# Nanobody mutants against a Streptomyces EFG/EF2 domain protein

Target, a translation elongation factor EFG/EF2 domain-containing protein from Streptomyces (possibly a single domain of it): MTTEPRTFPPRTLSAVKAVYARQAGCPSSFALAVADFEPRAEGVRFGTADTCTVPGWPDARVTELQEAFGSGVREELEEFATLNPGTTVAVAVVLRSIKVHEVDSHPRAFRQVGRQAVQNALAAAYGPPSTPWPRLS

Starting nanobody, numbered sequentially along the chain: EVQLLESGGGLVQPGGSLRLSCAASGRFNKDDIMAWFRQAPGKERELVSEIYPGDFTDYADSVKGRFTISRDNSKNTLYLQMNSLKPEDTAVYYCNAERLKNGRFIYYWGQGTLVTVSS

Computed backbone of the complex, before any changes:
């Protein structure tokens, strides 16, 4: 039986949407992101579409959230690669858009939604994770 | 599969109030995104309001301060309280739900309820 090396993503995964929203706790957190996951020959690249803007927010604040998103994506992809050594991660991740709430959208929330975006992309590519029972929150 | 049914539409005078309801045949998931859209005659369907997990809400600028979205998960019902109604609010109002399944959001739509604001 011949097994080809698996590569994530196996195909372009367009417009992967993720939401991280927690009202209870301190602080409350809200983040929403839409990103593309495009195959490449090797390595992980992050980019941001020109349309990834937040009207009325300072550019530096938006950039900080975009960078936090990228950190979360990298963390989750690294964890996936460690747990799945038969799969090569070779992806360009392009952040298309984000949604924010004034005081609830902070770098920690965007790092978390970056992790969620990878989880959603993996589920879109390969189906739900092999877990007998869903975790209760 | 979720089926959505709107109610509460009708004819109302400018400055009046109406409350729309959207009943679901299945149970709401706490992670669902719910929304109200509207479509006026000859216009594109537009977003009116959204409610996210954790009950974070957003409103179109044209309705902010006048409309309130809410949901009651125990009753599987989404609401839109519409105050200070204007003729420009005349439209068919649609309930929408988005549910994450296998990494993708699946969209469910109601059939709509007509709101007419006229003197």
């Amino acid at each position: 039986m011949t097994t080809e090396p698996r590569t994530f993503p196996p195909r372009t995964l367009s417009a992967v949407k993720a939401v991280y929203a927690r009202q209870a706790g301190c602080p409350s957190s809200f983040a929403l992101a839409v990103a593309d996951f495009e195959p490449r020959a090797e390595g992980v690249r992050f980019g941001t579409a020109d349309t990834c803007t937040v009207p009325g927010w300072p550019d530096a604040r938006v950039t900080e959230l975009q960078e936090a998103f990228g950190s979360g994506v990298r963390e989750e992809l690294e964890e996936f690669a460690t747990l799945n050594p038969g799969t090569t991660v070779a992806v360009a991740v392009v952040l298309r858009s984000i949604k924010v709430h004034e005081v609830d959208s902070h770098p920690r929330a965007f790092r978390q939604v970056g992790r969620q975006a990878v989880q959603n992309a993996l589920a879109a590519a390969y189906g739900p994770p092999s877990t007998p029972w869903p975790r209760l929150s | 599969e979720v089926q959505l049914l709107e109610s509460g539409g009708g004819l109302v005078q400018p400055g009046g109030s109406l409350r729309l309801s959207c009943a679901a045949s299945g149970r709401f998931n706490k992670d669902d995104i719910m929304a109200w859209f509207r479509q006026a005659p000859g216009k594109e369907r537009e977003l009116v309001s959204e409610i996210y997990p954790g009950d974070f809400t957003d409103y179109a600028d044209s309705v902010k301060g006048r409309f309130t979205i809410s949901r009651d998960n125990s009753k599987n019902t989404l609401y839109l309280q519409m105050n200070s109604l204007k003729p420009e609010d005349t439209a068919v109002y649609y309930c929408n739900a988005e549910r994450l399944k296998n990494g993708r959001f699946i969209y469910y739509w109601g059939q709509g309820t007509l709101v007419t604001v006229s003197s």

All structures and binding changes here were computed by prediction, and none was measured.

## Y52S

Compared with the starting design, the first incumbent, the binder carrying Y52S showed a large loss of predicted affinity. Tyr52 in CDR2 had rested against the target's Phe30, Leu32 and Lys99, and with serine the model could not place the binder reliably. Serine kept a hydroxyl but probably left this largely hydrophobic patch uncovered.

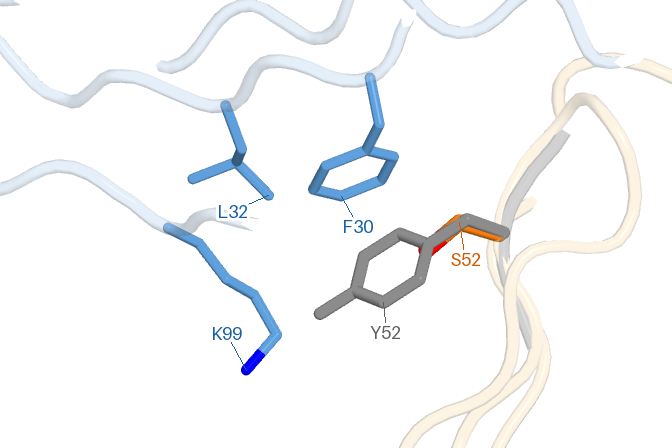
Y52S laid onto the incumbent's pose near target Phe30, Leu32 and Lys99, with the old side chain gray, the new one orange and target residues blue. Only one of the repeated predictions is pictured each time, with dashes for its possible hydrogen bonds; only those that persist from model to model count as bonds in the text.

## R104L

Here R104L kept predicted binding about steady. Arg104 in CDR3 had hydrogen-bonded to the target backbone at Ser14 and Ala15, whereas leucine lay against target Ala124. The new nonpolar contact may have offset the lost bonds, but the incumbent stayed.

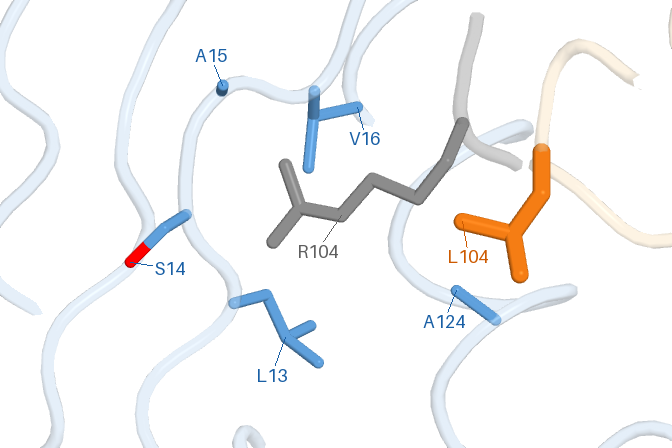
R104L with target Leu13 to Val16 and Ala124.

## G103H

For the G103H mutant, modelled affinity declined sharply. Gly103 in CDR3 had only grazed the target's helical residues Asn120, Ala123 and Ala124, and histidine gave no dependable complex. There may have been no room for a side chain so near the helix, or the loop may have needed a backbone shape peculiar to glycine.

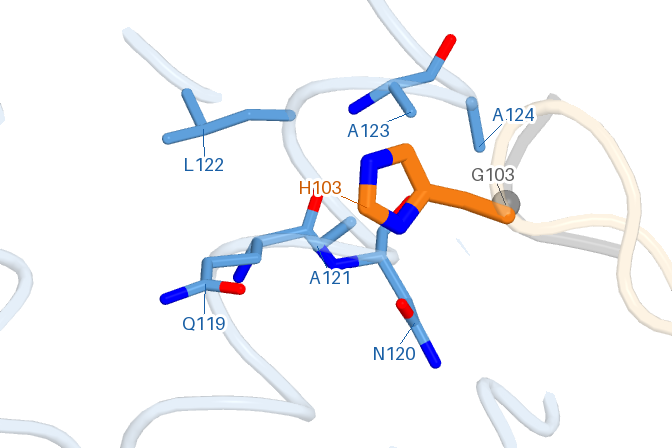
G103H superposed on the incumbent's pose, with target Gln119 to Ala124.

## E50D

According to the prediction, E50D bound much as the incumbent did, and it was not kept. Neither Glu50 in CDR2 nor the shorter aspartate held a consistent contact with the target, so the mutation preserved the charge and had little to disturb.

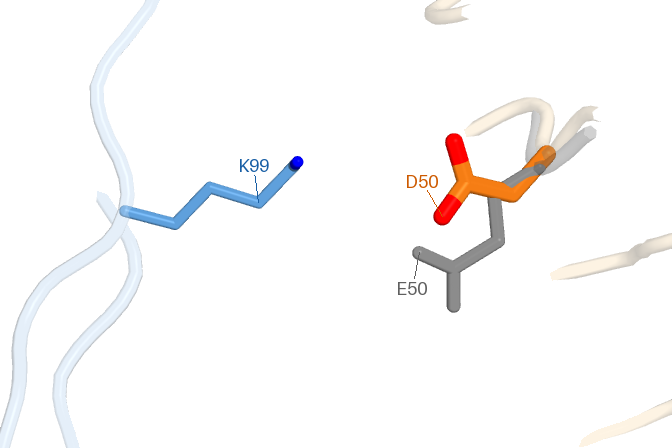
E50D with target Lys99.

## R104H

The predicted verdict on R104H was weaker binding. Like leucine, histidine gave up the bonds to the target's Ser14 and Ala15 backbone and met Ala124 instead. Its more polar ring may have been a poorer partner for alanine's methyl group, though the contacts alone did not distinguish the two mutants.

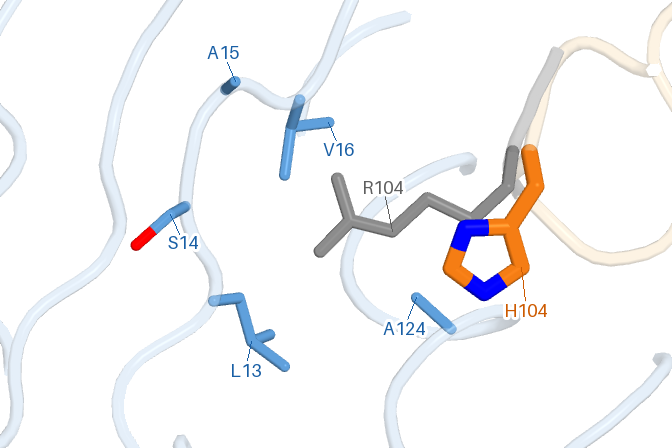
R104H with target Leu13 to Val16 and Ala124.

## I33F

Relative to the incumbent, the binder carrying I33F lost much of its predicted affinity. Ile33 in CDR1 had made only glancing contact with target Lys17 and Val19, and phenylalanine left the binding mode uncertain. The larger ring may have crowded that strand or the binder's own neighboring loops.

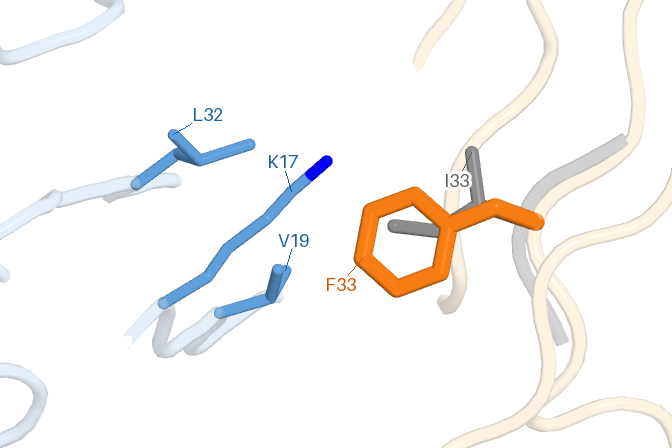
I33F overlaid on the incumbent's pose, with target Lys17, Val19 and Leu32.

## Y52W

Here Y52W lowered predicted binding steeply. Tryptophan was aromatic like the tyrosine it replaced, yet the model found no trustworthy arrangement of the complex. The site formed by target Phe30, Leu32 and Lys99 seemed to limit ring size and shape, as serine had been too small and tryptophan was probably too broad.

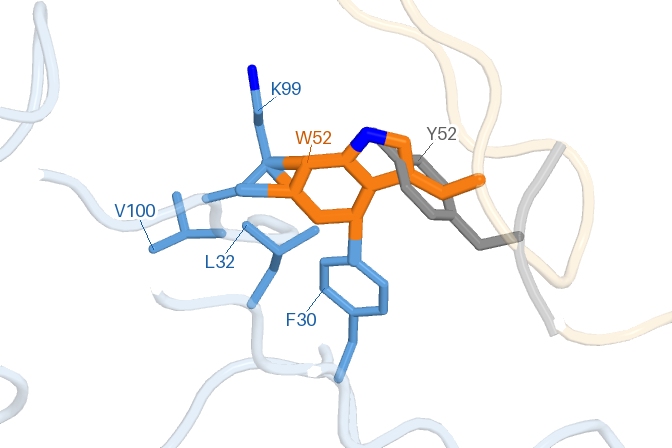
Y52W with target Phe30, Leu32, Lys99 and Val100.

## F105R

For F105R, computed affinity fell a long way. Phe105 in CDR3 had leaned on target Lys17, and with arginine the binder had no well-defined position. An aromatic face can shelter a lysine's hydrocarbon stem, whereas arginine removed that face and probably brought two positive charges together.

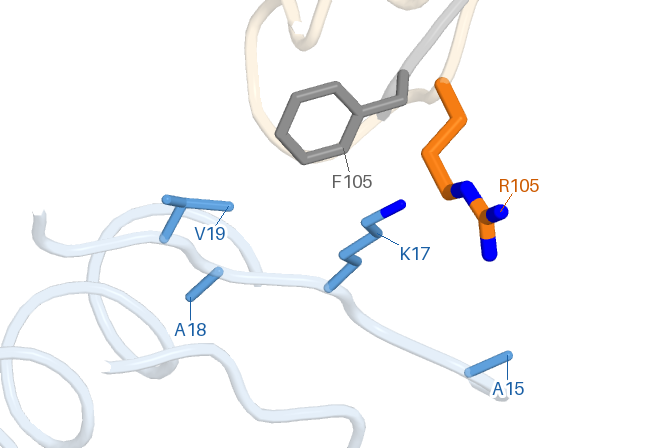
F105R placed on the incumbent's pose, with target Ala15, Lys17, Ala18 and Val19.

## D58S

The model had D58S binding about as well as the incumbent, which remained in place. Asp58 in CDR2 had sat against target Lys99, formed a salt bridge with it and hydrogen-bonded to His101. Serine merely brushed Lys99. Those polar contacts apparently contributed little overall, perhaps because water could satisfy the same groups.

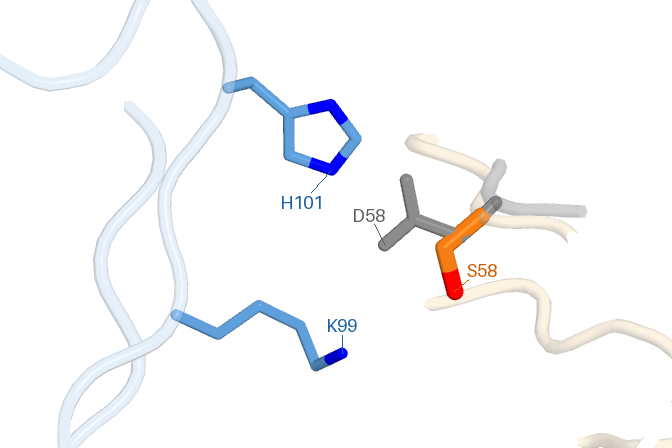
D58S with target Lys99 and His101.

## F56A

The verdict on F56A was far weaker predicted binding. Phe56 in CDR2 had been nestled among the target's Ala21, Arg22, Gln23, Ser29, Phe30, His101 and Asp104. With alanine, no reliable complex emerged. A methyl group could hardly span that surface, which suggested that the ring was a main anchor.

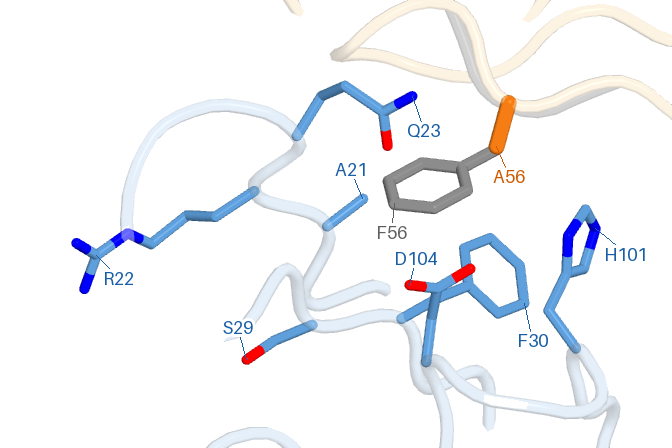
F56A laid over the incumbent's pose, with target Ala21 to Gln23, Ser29, Phe30, His101 and Asp104.

## G103V

Against the incumbent, the binder carrying G103V showed a severe drop in modelled affinity. Glycine's light contact with target Asn120, Ala123 and Ala124 again gave way to an uncertain placement. Valine was nonpolar and smaller than histidine, so histidine's polar ring was unlikely to have been the only obstacle.

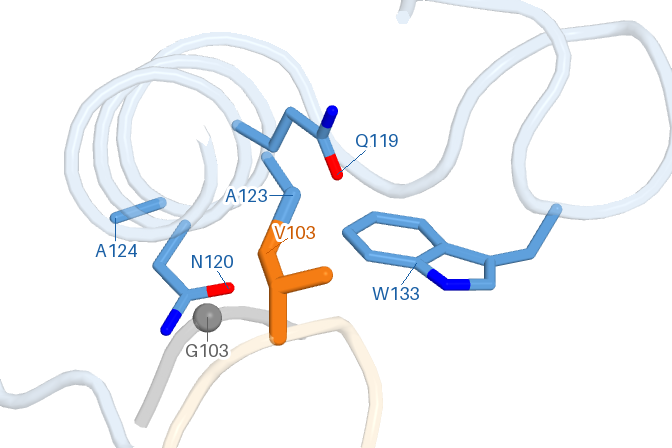
G103V with target Gln119, Asn120, Ala123, Ala124 and Trp133.

## G103S

Here G103S greatly reduced predicted binding. Even serine, a small addition beside the target helix, left the model unable to settle on a complex. Histidine, valine and serine all added a beta carbon and restricted the backbone, and either effect could have explained the apparent need for glycine.

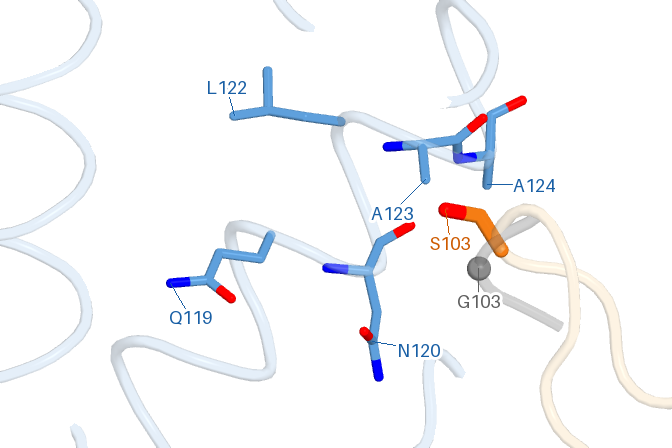
G103S superposed on the incumbent's pose, with target Gln119, Asn120 and Leu122 to Ala124.

## L100Q

For the L100Q mutant, expected affinity declined heavily. Leu100 in CDR3 had pressed against target Asn120, and glutamine produced no convincing docked structure. An amide could in principle have hydrogen-bonded to asparagine, but leucine's nonpolar bulk seemed to matter more, whether for fitting the helix or for supporting CDR3.

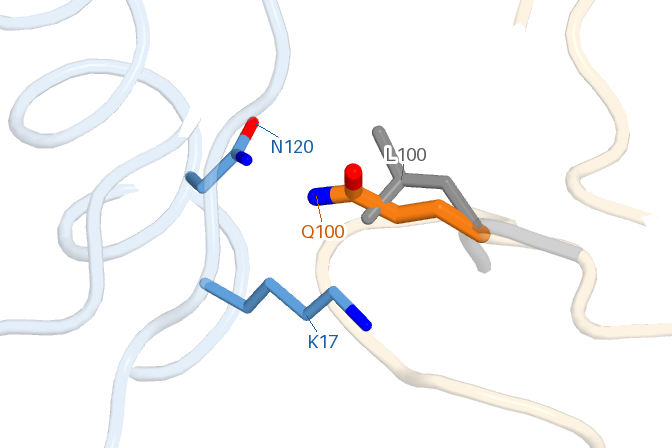
L100Q overlaid on the incumbent's pose, with target Lys17 and Asn120.

## E98Q

According to the prediction, E98Q bound better than the incumbent and replaced it. Glu98 in CDR3 had formed a salt bridge with target Lys17, and glutamine made a hydrogen bond to the same residue. A neutral amide costs less to strip of water than a carboxylate, which may have outweighed the lost charge attraction.

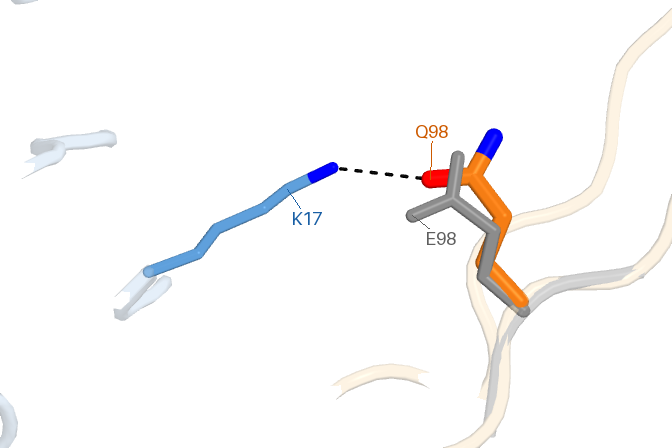
E98Q with target Lys17.

## F105W

The predicted verdict on F105W, made on top of E98Q, was improved binding, and the double mutant became the incumbent. Phenylalanine had contacted only target Lys17. Tryptophan kept that contact, reached Val19 and hydrogen-bonded to the Lys17 backbone. Its wider ring and NH donor probably suited a strand offering both nonpolar surface and a backbone partner, without the positive charge that arginine had brought.

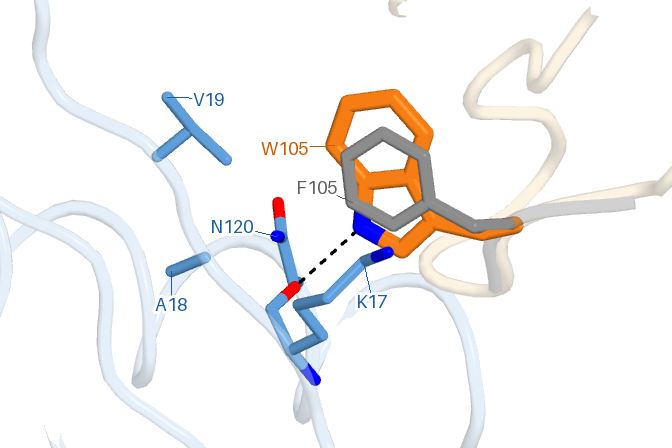
F105W with target Lys17, Ala18, Val19 and Asn120.

## Y52D

Compared with the double mutant, the binder that also carried Y52D showed a large loss of predicted affinity. Tyrosine's contacts with target Phe30, Leu32 and Lys99 gave way to an unresolved binding mode. Aspartate might have paired with Lys99, but it lacked the ring, as serine had, and would have put a charge beside two hydrophobic residues.

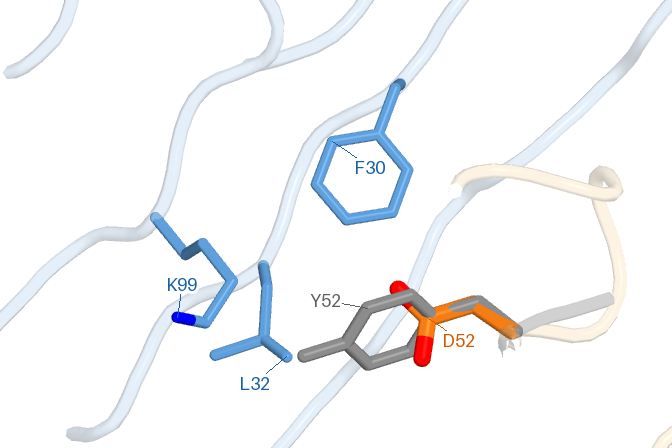
Y52D placed on the incumbent's pose, with target Phe30, Leu32 and Lys99.

## Y52F

Here Y52F left predicted binding essentially unchanged, and the incumbent kept its tyrosine. Phenylalanine covered the same target residues, Phe30, Leu32 and Lys99. Taken with the serine, tryptophan and aspartate mutants, this suggested that the six-membered ring did the work and the hydroxyl was dispensable.

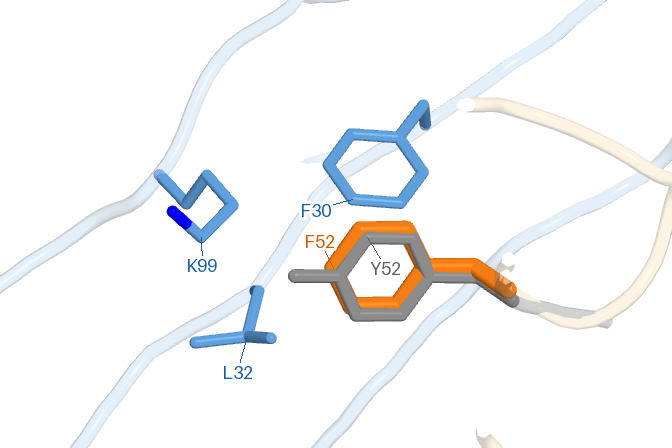
Y52F with target Phe30, Leu32 and Lys99.

## The resulting design

The best design carried E98Q and F105W and was predicted to bind far better than the start, with a confidently modelled interface.

Final sequence: EVQLLESGGGLVQPGGSLRLSCAASGRFNKDDIMAWFRQAPGKERELVSEIYPGDFTDYADSVKGRFTISRDNSKNTLYLQMNSLKPEDTAVYYCNAQRLKNGRWIYYWGQGTLVTVSS

Both mutations engaged target Lys17, while the binder's Tyr52, Phe56 and Leu100 kept their partners. Elsewhere in the binder, Asp58 retained only its salt bridge to Lys99, and Arg104 only its bond to the Ser14 backbone. Asn102, originally against target Pro128, now made a backbone-to-backbone hydrogen bond with Ala124.

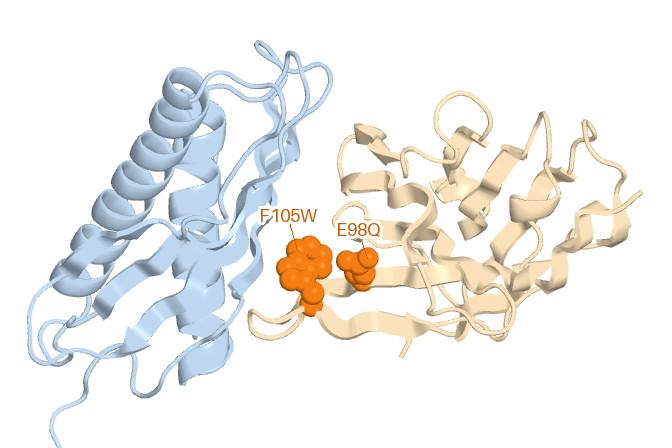
The final complex, with the target pale blue, the binder pale orange and the side chains that differ from the start as orange spheres.

## What the target wanted from a binder

The predictions favored two aromatic anchors in CDR2: tyrosine or phenylalanine at binder position 52, over target Phe30, Leu32 and Lys99, and phenylalanine at 56, in the broad site around target Ala21 to Gln23. In CDR3, they favored neutral glutamine at 98 and tryptophan at 105 around target Lys17, with leucine at 100 and glycine at 103 beside the helix bearing Asn120.

Binder positions 50, 58 and 104 were more forgiving, accepting aspartate, serine and leucine respectively, although histidine at 104 weakened predicted binding. The models argued most strongly against removing the ring at 52 or 56, enlarging 52 or Ile33, adding a side chain at 103, making 100 polar, and placing a positive charge at 105 next to the target's Lys17.